# Nanobody swaps against a Cas2 endoribonuclease

The target is the CRISPR-associated endoribonuclease Cas2 from the TACK group of archaea, possibly a single domain of the full protein. The binding site is a helical surface that mixes charged and hydrophobic side chains.

Target sequence: MYTLVIYDIPDDGVRVKVSDLCKRFGLARIQKSAFLGDLSSSVRKELVAALRRVLGERDGNIQVFVICRADLSLRTVIGKPFHEYISEAGDLFV

Starting nanobody (VHH): QVQLVESGGGLVQAGGSLRLSCAASGSVSIIRGMGWYRQAPGKQRELVAAIHYSGGPYYADSVKGRFTLSRDNAKNTVYLQMNSLKPEDTAVYYCNVLISGEYWGQGTQVTVSS

In silico complex, binder last:
């Protein structure tokens, strides 16, 4: 299952910590504040717990979606690709 | 409780190579991954490379193609092979583990001379 993490966080320090967590869990950045990757349900729960601790009671919003492979394969990308979301597999995100 | 020991830093000429090691000890079974951060004087600490043990590696754009992570599970050690080093890679390099708490090593200095 693919995990999509999107967020809107005003504090630069908290925002960097959130993006670092997403990177460390193996998610690829697909927009300035959006990350996508293939996670098991147990790893996704671990990520959600870590994101909750980083945000705490600070201003901001984090949303986590589960997307099956079939629905993700129907995604259309319009415009210039965001460099970081191009995985080492290369073709999954274009 | 986890302890982390970095090693392999030093002084190297631009274009040279170094291999950093991060050895974990203690309750190593709870470790889900390892990451490398670096901090240059007067700069914020930045994520350079990381690996989740259930996933593939991450590399910052500034080091992609030059730095390579590898791990030795038997030794609970992660390596950062740094090739084609540039003066802007000069920093203290810290390793950190991906678990419920924050565990950091002491840091190892990397200095790249021109």
């Amino acid at each position: 299952m693919y995990t999509l993490v999107i967020y809107d966080i005003p504090d630069d320090g908290v925002r960097v910590k959130v993006s670092d967590l997403c990177k460390r869990f193996g998610l690829a950045r697909i927009q300035k504040s959006a990350f996508l990757g293939d996670l098991s349900s147990s790893v996704r729960k671990e990520l959600v717990a870590a994101l909750r601790r980083v945000l705490g009671e600070r201003d901001g919003n984090i949303q986590v979606f589960v997307i099956c492979r079939a629905d993700l394969s129907l995604r259309t990308v319009i415009g210039k690709p965001f460099h970081e979301y191009i995985s080492e597999a290369g073709d999954l995100f274009v | 409780q986890v302890q982390l020991v970095e090693s392999g830093g030093g002084l190297v000429q631009a274009g040279g190579s170094l291999r950093l090691s991060c050895a974990a000890s203690g309750s190593v079974s709870i470790i889900r991954g390892m990451g490398w951060y670096r901090q240059a004087p007067g700069k914020q600490r930045e994520l350079v490379a990381a690996i989740h043990y259930s996933g593939g590696p991450y590399y910052a754009d500034s080091v992609k193609g030059r730095f390579t992570l590898s791990r030795d599970n038997a030794k609970n050690t992660v390596y950062l092979q740094m090739n084609s080093l540039k003066p802007e890679d000069t920093a203290v390099y810290y390793c950190n583990v991906l678990i419920s708490g924050e565990y950091w090593g002491q840091g190892t200095q990397v200095t790249v001379s021109s």

All structures and outcomes here are computed predictions, untested by experiment. Residues are numbered sequentially along each chain, not by an antibody scheme.

At the start, the binder's framework takes part alongside its CDR loops: Y37 hydrogen-bonds to target D20, and L47 lies against target D20, K23 and R24. In CDR1, R32 forms a salt bridge with target E46. Each round makes one swap in the incumbent, the best design so far.

## Round 1: S100T

Binder S100, in CDR3, only grazes target R53, and threonine adds a methyl group. This binder is predicted to bind about as strongly as the incumbent. T100 makes the same glancing contact, so the methyl seems to find nothing useful. Serine stays.

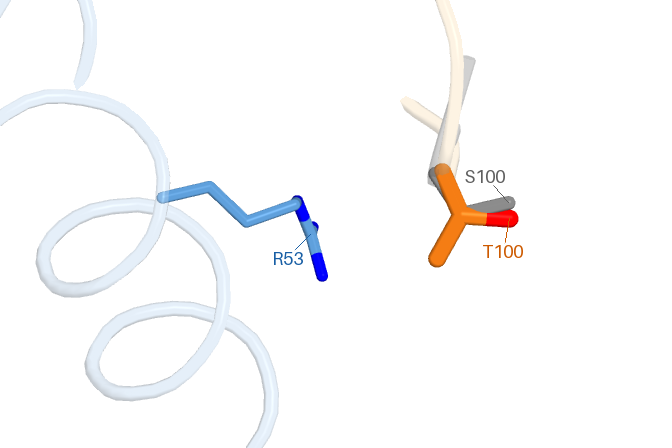
S100T beside target R53, with the old side chain in gray, the new one in orange and the target in blue. In every panel, a dashed line is a polar contact in that particular model; the text goes by what most predictions agree on, which may be fewer bonds.

## Round 2: Y58D

The ring of binder Y58, in CDR2, rests against target K23. Swapped into the incumbent, aspartate severely impairs predicted binding. No reliable pose emerges. Although aspartate could in principle pair with lysine, the ring's contact with the lysine's hydrocarbon stem is probably worth more.

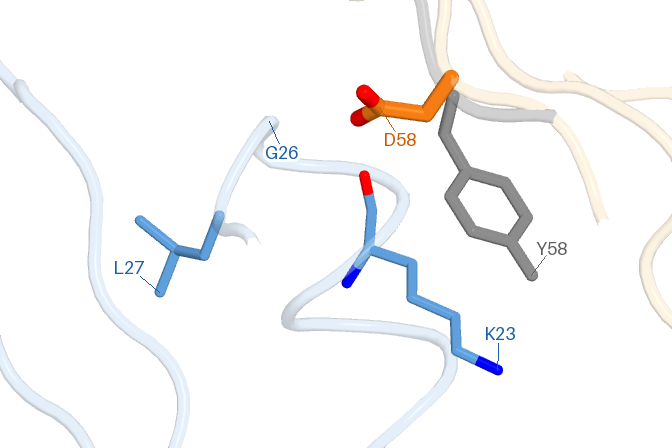
Y58D laid onto the earlier design's pose, with target K23, G26 and L27.

## Round 3: N96K

Binder N96, in CDR3, hydrogen-bonds to target R24, partly through backbone. Lysine, when placed here, shifts modelled binding very unfavorably. The complex has no dependable geometry, plausibly because a long, positive side chain crowds and repels the arginine.

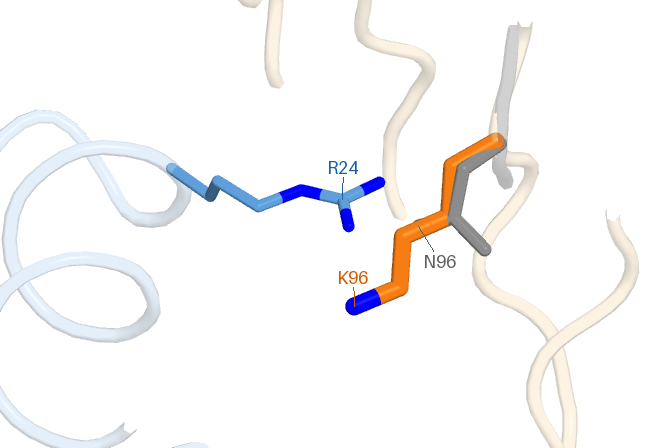
N96K laid onto the earlier design's pose, with target R24.

## Round 4: S54D

Binder S54, in CDR2, lightly brushes target V43. In the prediction, the aspartate variant looks like a far worse binder than the incumbent. Its placement on the target is uncertain. One likely cost is stripping water from a charged group next to a hydrophobic side chain.

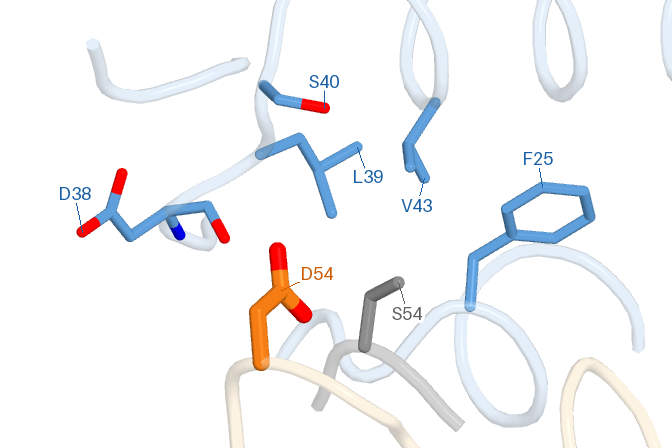
S54D laid onto the earlier design's pose, with target F25, D38, L39, S40 and V43.

## Round 5: N96V

Valine replaces the amide of binder N96, a hydrogen-bond partner of target R24, with a compact nonpolar branch. If we introduce it, we see much looser predicted binding. There is no trustworthy pose. Since valine is neither long nor charged, the missing amide may be the problem it shares with lysine.

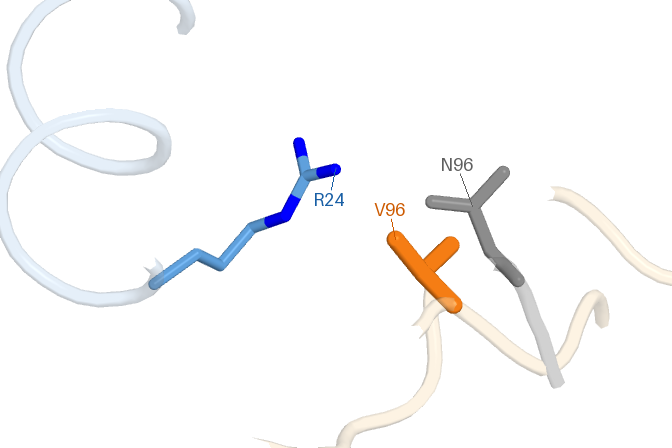
N96V beside target R24.

## Round 6: G33T

Binder G33, in CDR1, has no side chain and no persistent contact with the target. Predicted affinity after G33T stands far above that of the incumbent, and the swap is carried forward.

T33 hydrogen-bonds to target R24 and nestles against both R24 and F25. Elsewhere, binder Y53 gains a hydrogen bond to target E46, and binder E102 a salt bridge to target R24. That arginine loses its backbone hydrogen bond with binder N96 and its packing with binder L98. Threonine likely fills a small gap, with a hydroxyl suited to the arginine and a methyl suited to the nonpolar surface beside it.

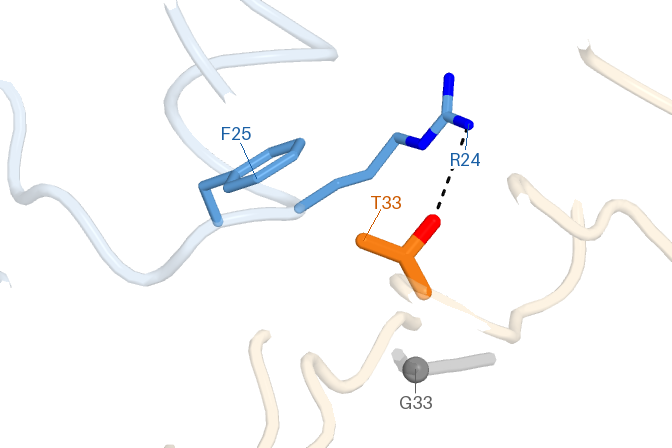
G33T with target R24 and F25.

## Round 7: S54P

Binder S54 still sits at the edge of target V43, and proline removes its hydroxyl while restricting the backbone. This binder is expected to bind far more weakly than the incumbent. P54 makes no lasting contact, binder T33 comes off target F25, and binder H52 loses a hydrogen bond it makes to target E46 in the incumbent. These wider losses suggest a distorted CDR2.

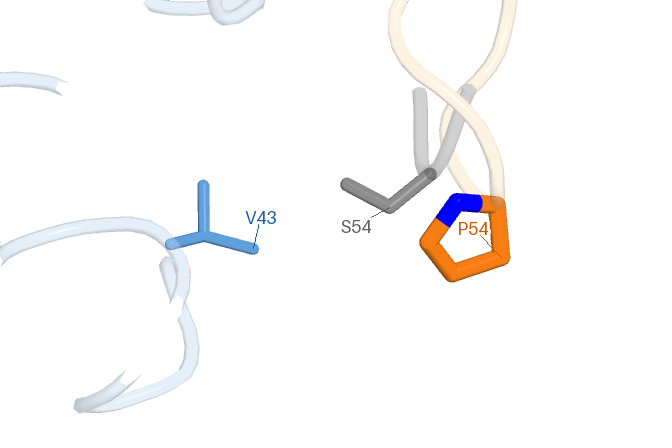
S54P beside target V43.

## Round 8: T33Y

Binder T33 hydrogen-bonds to target R24 and presses against R24 and F25. Swapped into the incumbent, tyrosine sharply impairs computed binding. The nanobody finds no convincing pose, probably because a space that suits threonine cannot hold an aromatic ring.

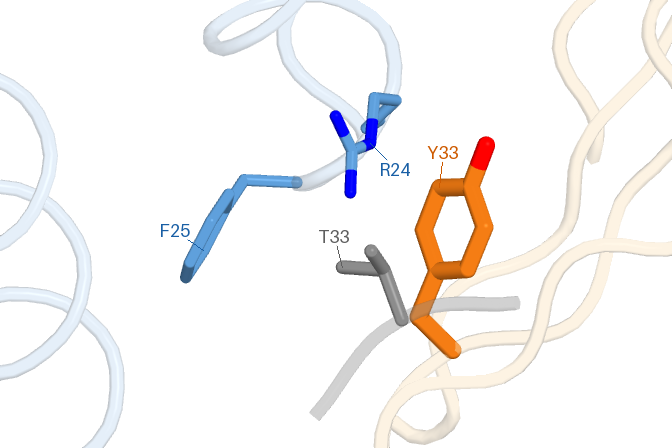
T33Y with target R24 and F25.

## Round 9: Y53D

Binder Y53, in CDR2, lies against target E46 and hydrogen-bonds to it. Aspartate, when placed here, causes a large unfavorable shift in predicted binding. D53 holds no stable contact and the pose moves, breaking the packing of binder T33 against target F25 and the bond from binder H52 to target E46. Repulsion from the glutamate likely compounds the loss of the ring and hydroxyl.

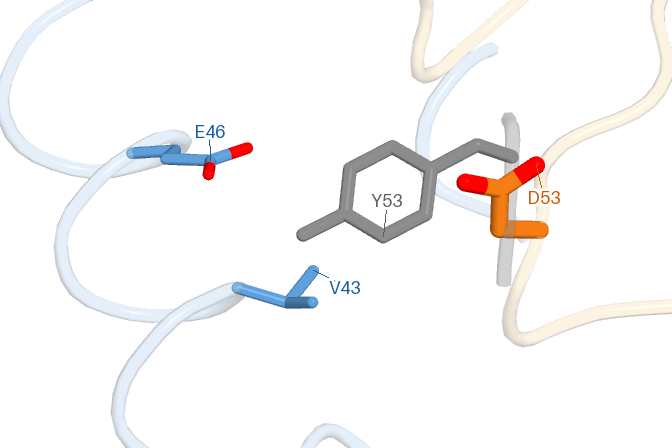
Y53D with target V43 and E46.

## Round 10: N96M

Binder N96 retains a hydrogen bond to target R24, and methionine offers a flexible, uncharged chain in its place. As modelled, the variant looks like a much worse binder than the incumbent. It cannot be placed reliably. Lysine, valine and methionine differ in shape and charge, but all lack the amide oxygen that can accept a hydrogen bond from arginine, a plausible common cause.

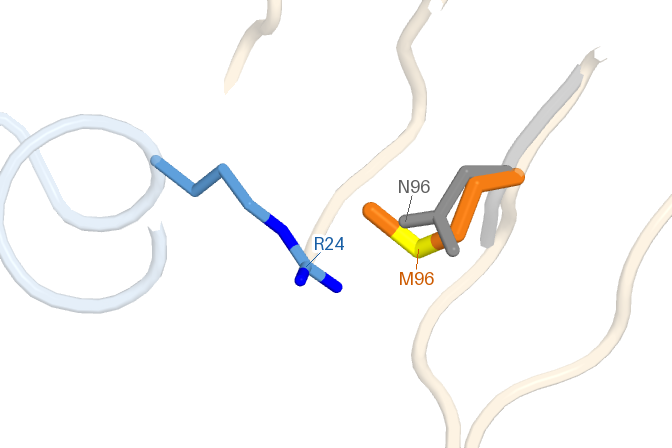
N96M laid onto the earlier design's pose, with target R24.

## Round 11: S54G

Glycine removes the side chain of binder S54, which just reaches target V43. If we introduce it, the prediction is looser binding. G54 has no consistent contact, and binder H52 and Y53 both lose their hydrogen bonds to target E46. Serine may matter mainly by keeping the loop in shape for its neighbors.

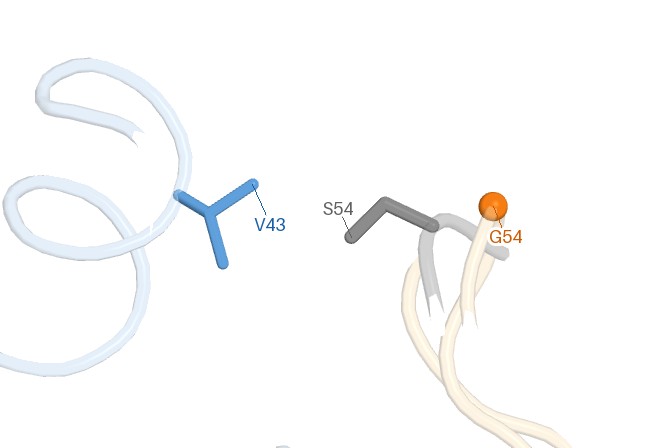
S54G beside target V43.

## Round 12: E102D

Binder E102, in CDR3, forms a salt bridge with target R24. Aspartate keeps the charge on a chain one methylene shorter. Computed affinity after E102D stands above that of the incumbent, which now becomes G33T+E102D.

D102 makes the same salt bridge, so the contacts alone do not explain the gain. The shorter chain may give up less freedom when it pairs with the arginine.

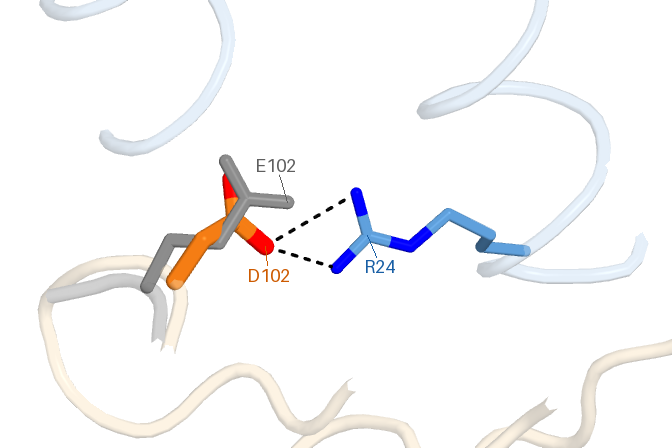
E102D beside target R24.

## Round 13: H52V

Binder H52, in CDR2, leans on target F25 and V43 while hydrogen-bonding to E46. With valine here, the binder is predicted to bind far more weakly than the incumbent. V52 touches target R24 and G26 instead, and binder T33 loses its hold on both target R24 and F25. Histidine's flat, polar ring seems to serve its own partners while keeping T33 seated.

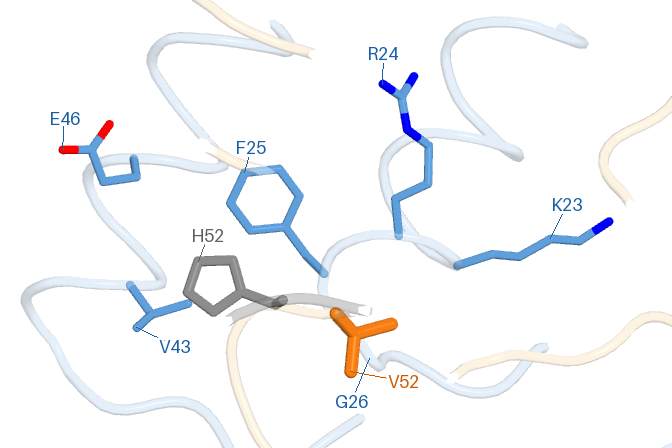
H52V with target K23, R24, F25, G26, V43 and E46.

## Round 14: L98I

Binder L98, in CDR3, sits against target F25. Isoleucine is the same size but branches nearer the backbone. Swapped into the incumbent, it greatly impairs modelled binding. I98 meets target R24 instead of F25, and binder T33 loses its hydrogen bond to that arginine. Shape appears to matter here even when hydrophobic character is preserved.

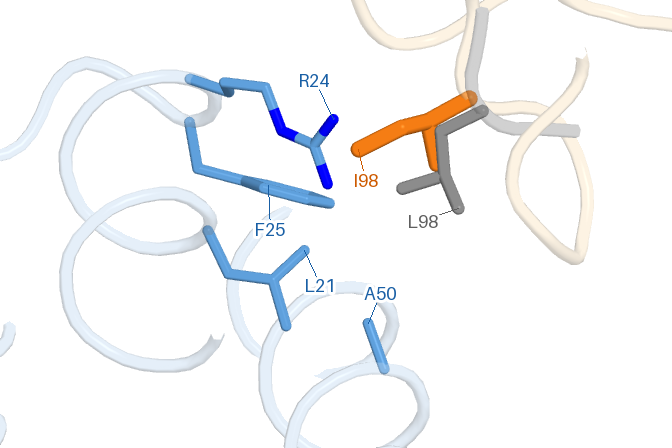
L98I with target L21, R24, F25 and A50.

## Round 15: S100R

Binder S100 now has a backbone hydrogen bond with target R53. Arginine, when placed here, leaves expected binding about where it was. The bond disappears and R100 brings a positive charge near target R53, changes that fail to account for the even outcome. Solvent may soften the repulsion. The incumbent keeps serine.

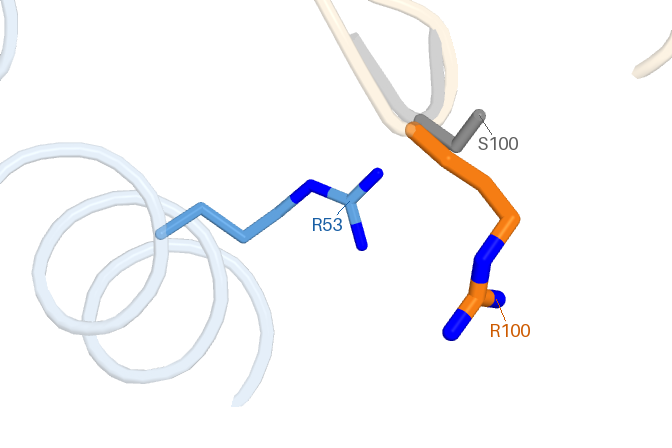
S100R beside target R53.

## Round 16: L98V

Valine shortens the side chain with which binder L98 reaches target F25. The variant looks, in the prediction, like a far worse binder than the incumbent. No well-defined pose results. Like isoleucine, valine branches at its first side-chain carbon, which suggests that leucine's more distant fork is what fits against the ring.

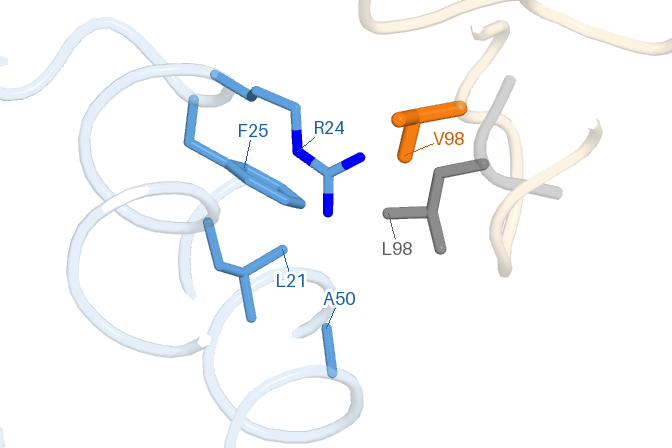
L98V with target L21, R24, F25 and A50.

## Round 17: T33L

Binder T33 combines packing against target R24 and F25 with a hydrogen bond to R24. If we introduce the larger, nonpolar leucine, we see much looser computed binding. L33 still touches both residues but lacks the hydrogen bond. Taken with glycine and tyrosine, this points to a need for a hydroxyl on a small side chain.

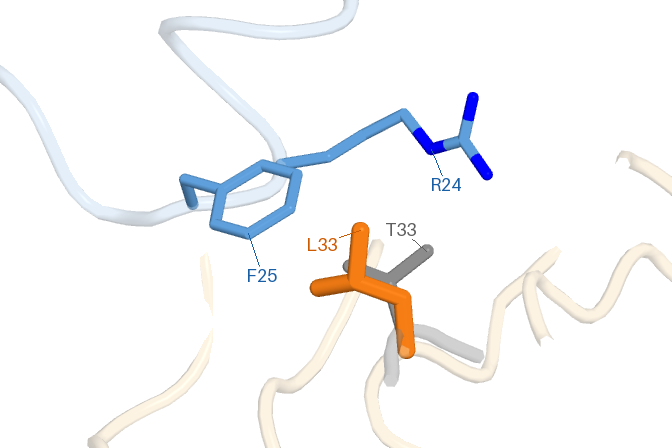
T33L with target R24 and F25.

## Round 18: S54T

Binder S54 skims target V43, and threonine keeps its hydroxyl while adding a methyl. Predicted affinity after S54T stands roughly level with that of the incumbent, so serine stays. T54 makes fuller contact with target V43, to no evident benefit. A small, neutral hydroxyl residue seems to be enough here.

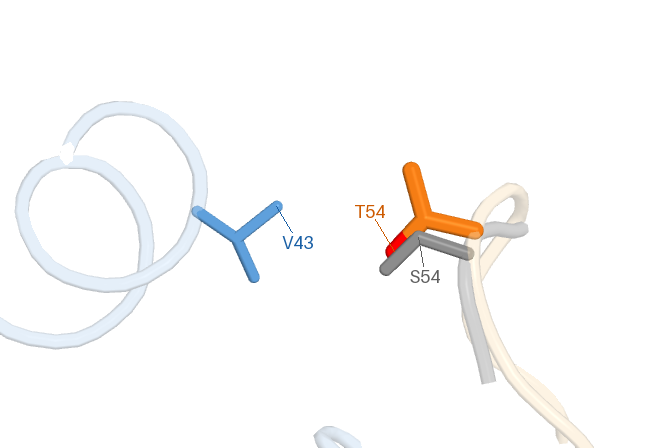
S54T beside target V43.

## Round 19: S54G

Glycine again replaces binder S54 and its faint contact with target V43, this time with E102D present. This binder is predicted to bind more weakly than the incumbent. G54 keeps no regular contact. Unlike in round 11, no neighboring bonds are lost, so added loop flexibility is a likelier shared explanation than any particular bond.

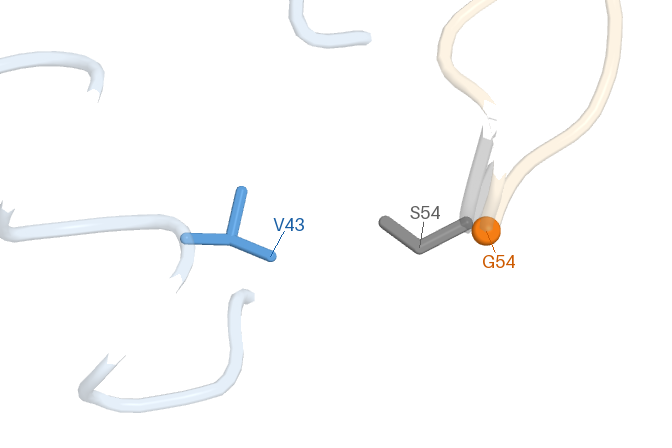
S54G beside target V43.

## The best design: G33T+E102D

The best design overall carries G33T+E102D and is predicted to bind far better than the starting nanobody, with G33T supplying the larger step.

Final sequence: QVQLVESGGGLVQAGGSLRLSCAASGSVSIIRTMGWYRQAPGKQRELVAAIHYSGGPYYADSVKGRFTLSRDNAKNTVYLQMNSLKPEDTAVYYCNVLISGDYWGQGTQVTVSS

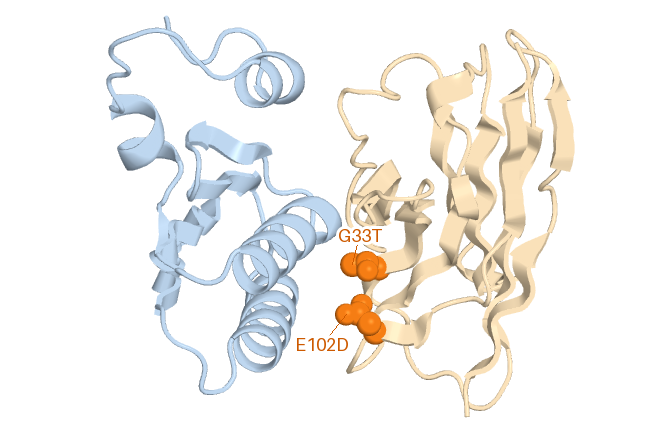
The whole final complex, with the target in pale blue, the binder in pale orange and the G33T+E102D side chains as orange spheres.

## What this target wants from a binder

The predictions favor a close fit around target R24 and F25. For the arginine, they favor oxygen-bearing partners on the binder: a small hydroxyl side chain at T33, an amide at N96 and an acid at 102, preferably aspartate. Against the phenylalanine, they favor binder T33, the ring of H52 and the particular shape of L98.

Nearby, target E46 takes hydrogen bonds from binder H52 and Y53, and target K23 is better served by tyrosine than aspartate at binder position 58. Binder R32, Y37, L47 and A50 also line the modelled interface, though no swap tests them. Binder position 54 accepts serine or threonine, while position 100 tolerates serine, threonine or arginine.

On the binder, the predictions argue against aspartate at 53, 54 or 58, glycine or proline at 54, and glycine or bulky side chains at 33. They also disfavor valine at 52, losing the amide at 96, and branching close to the backbone at 98.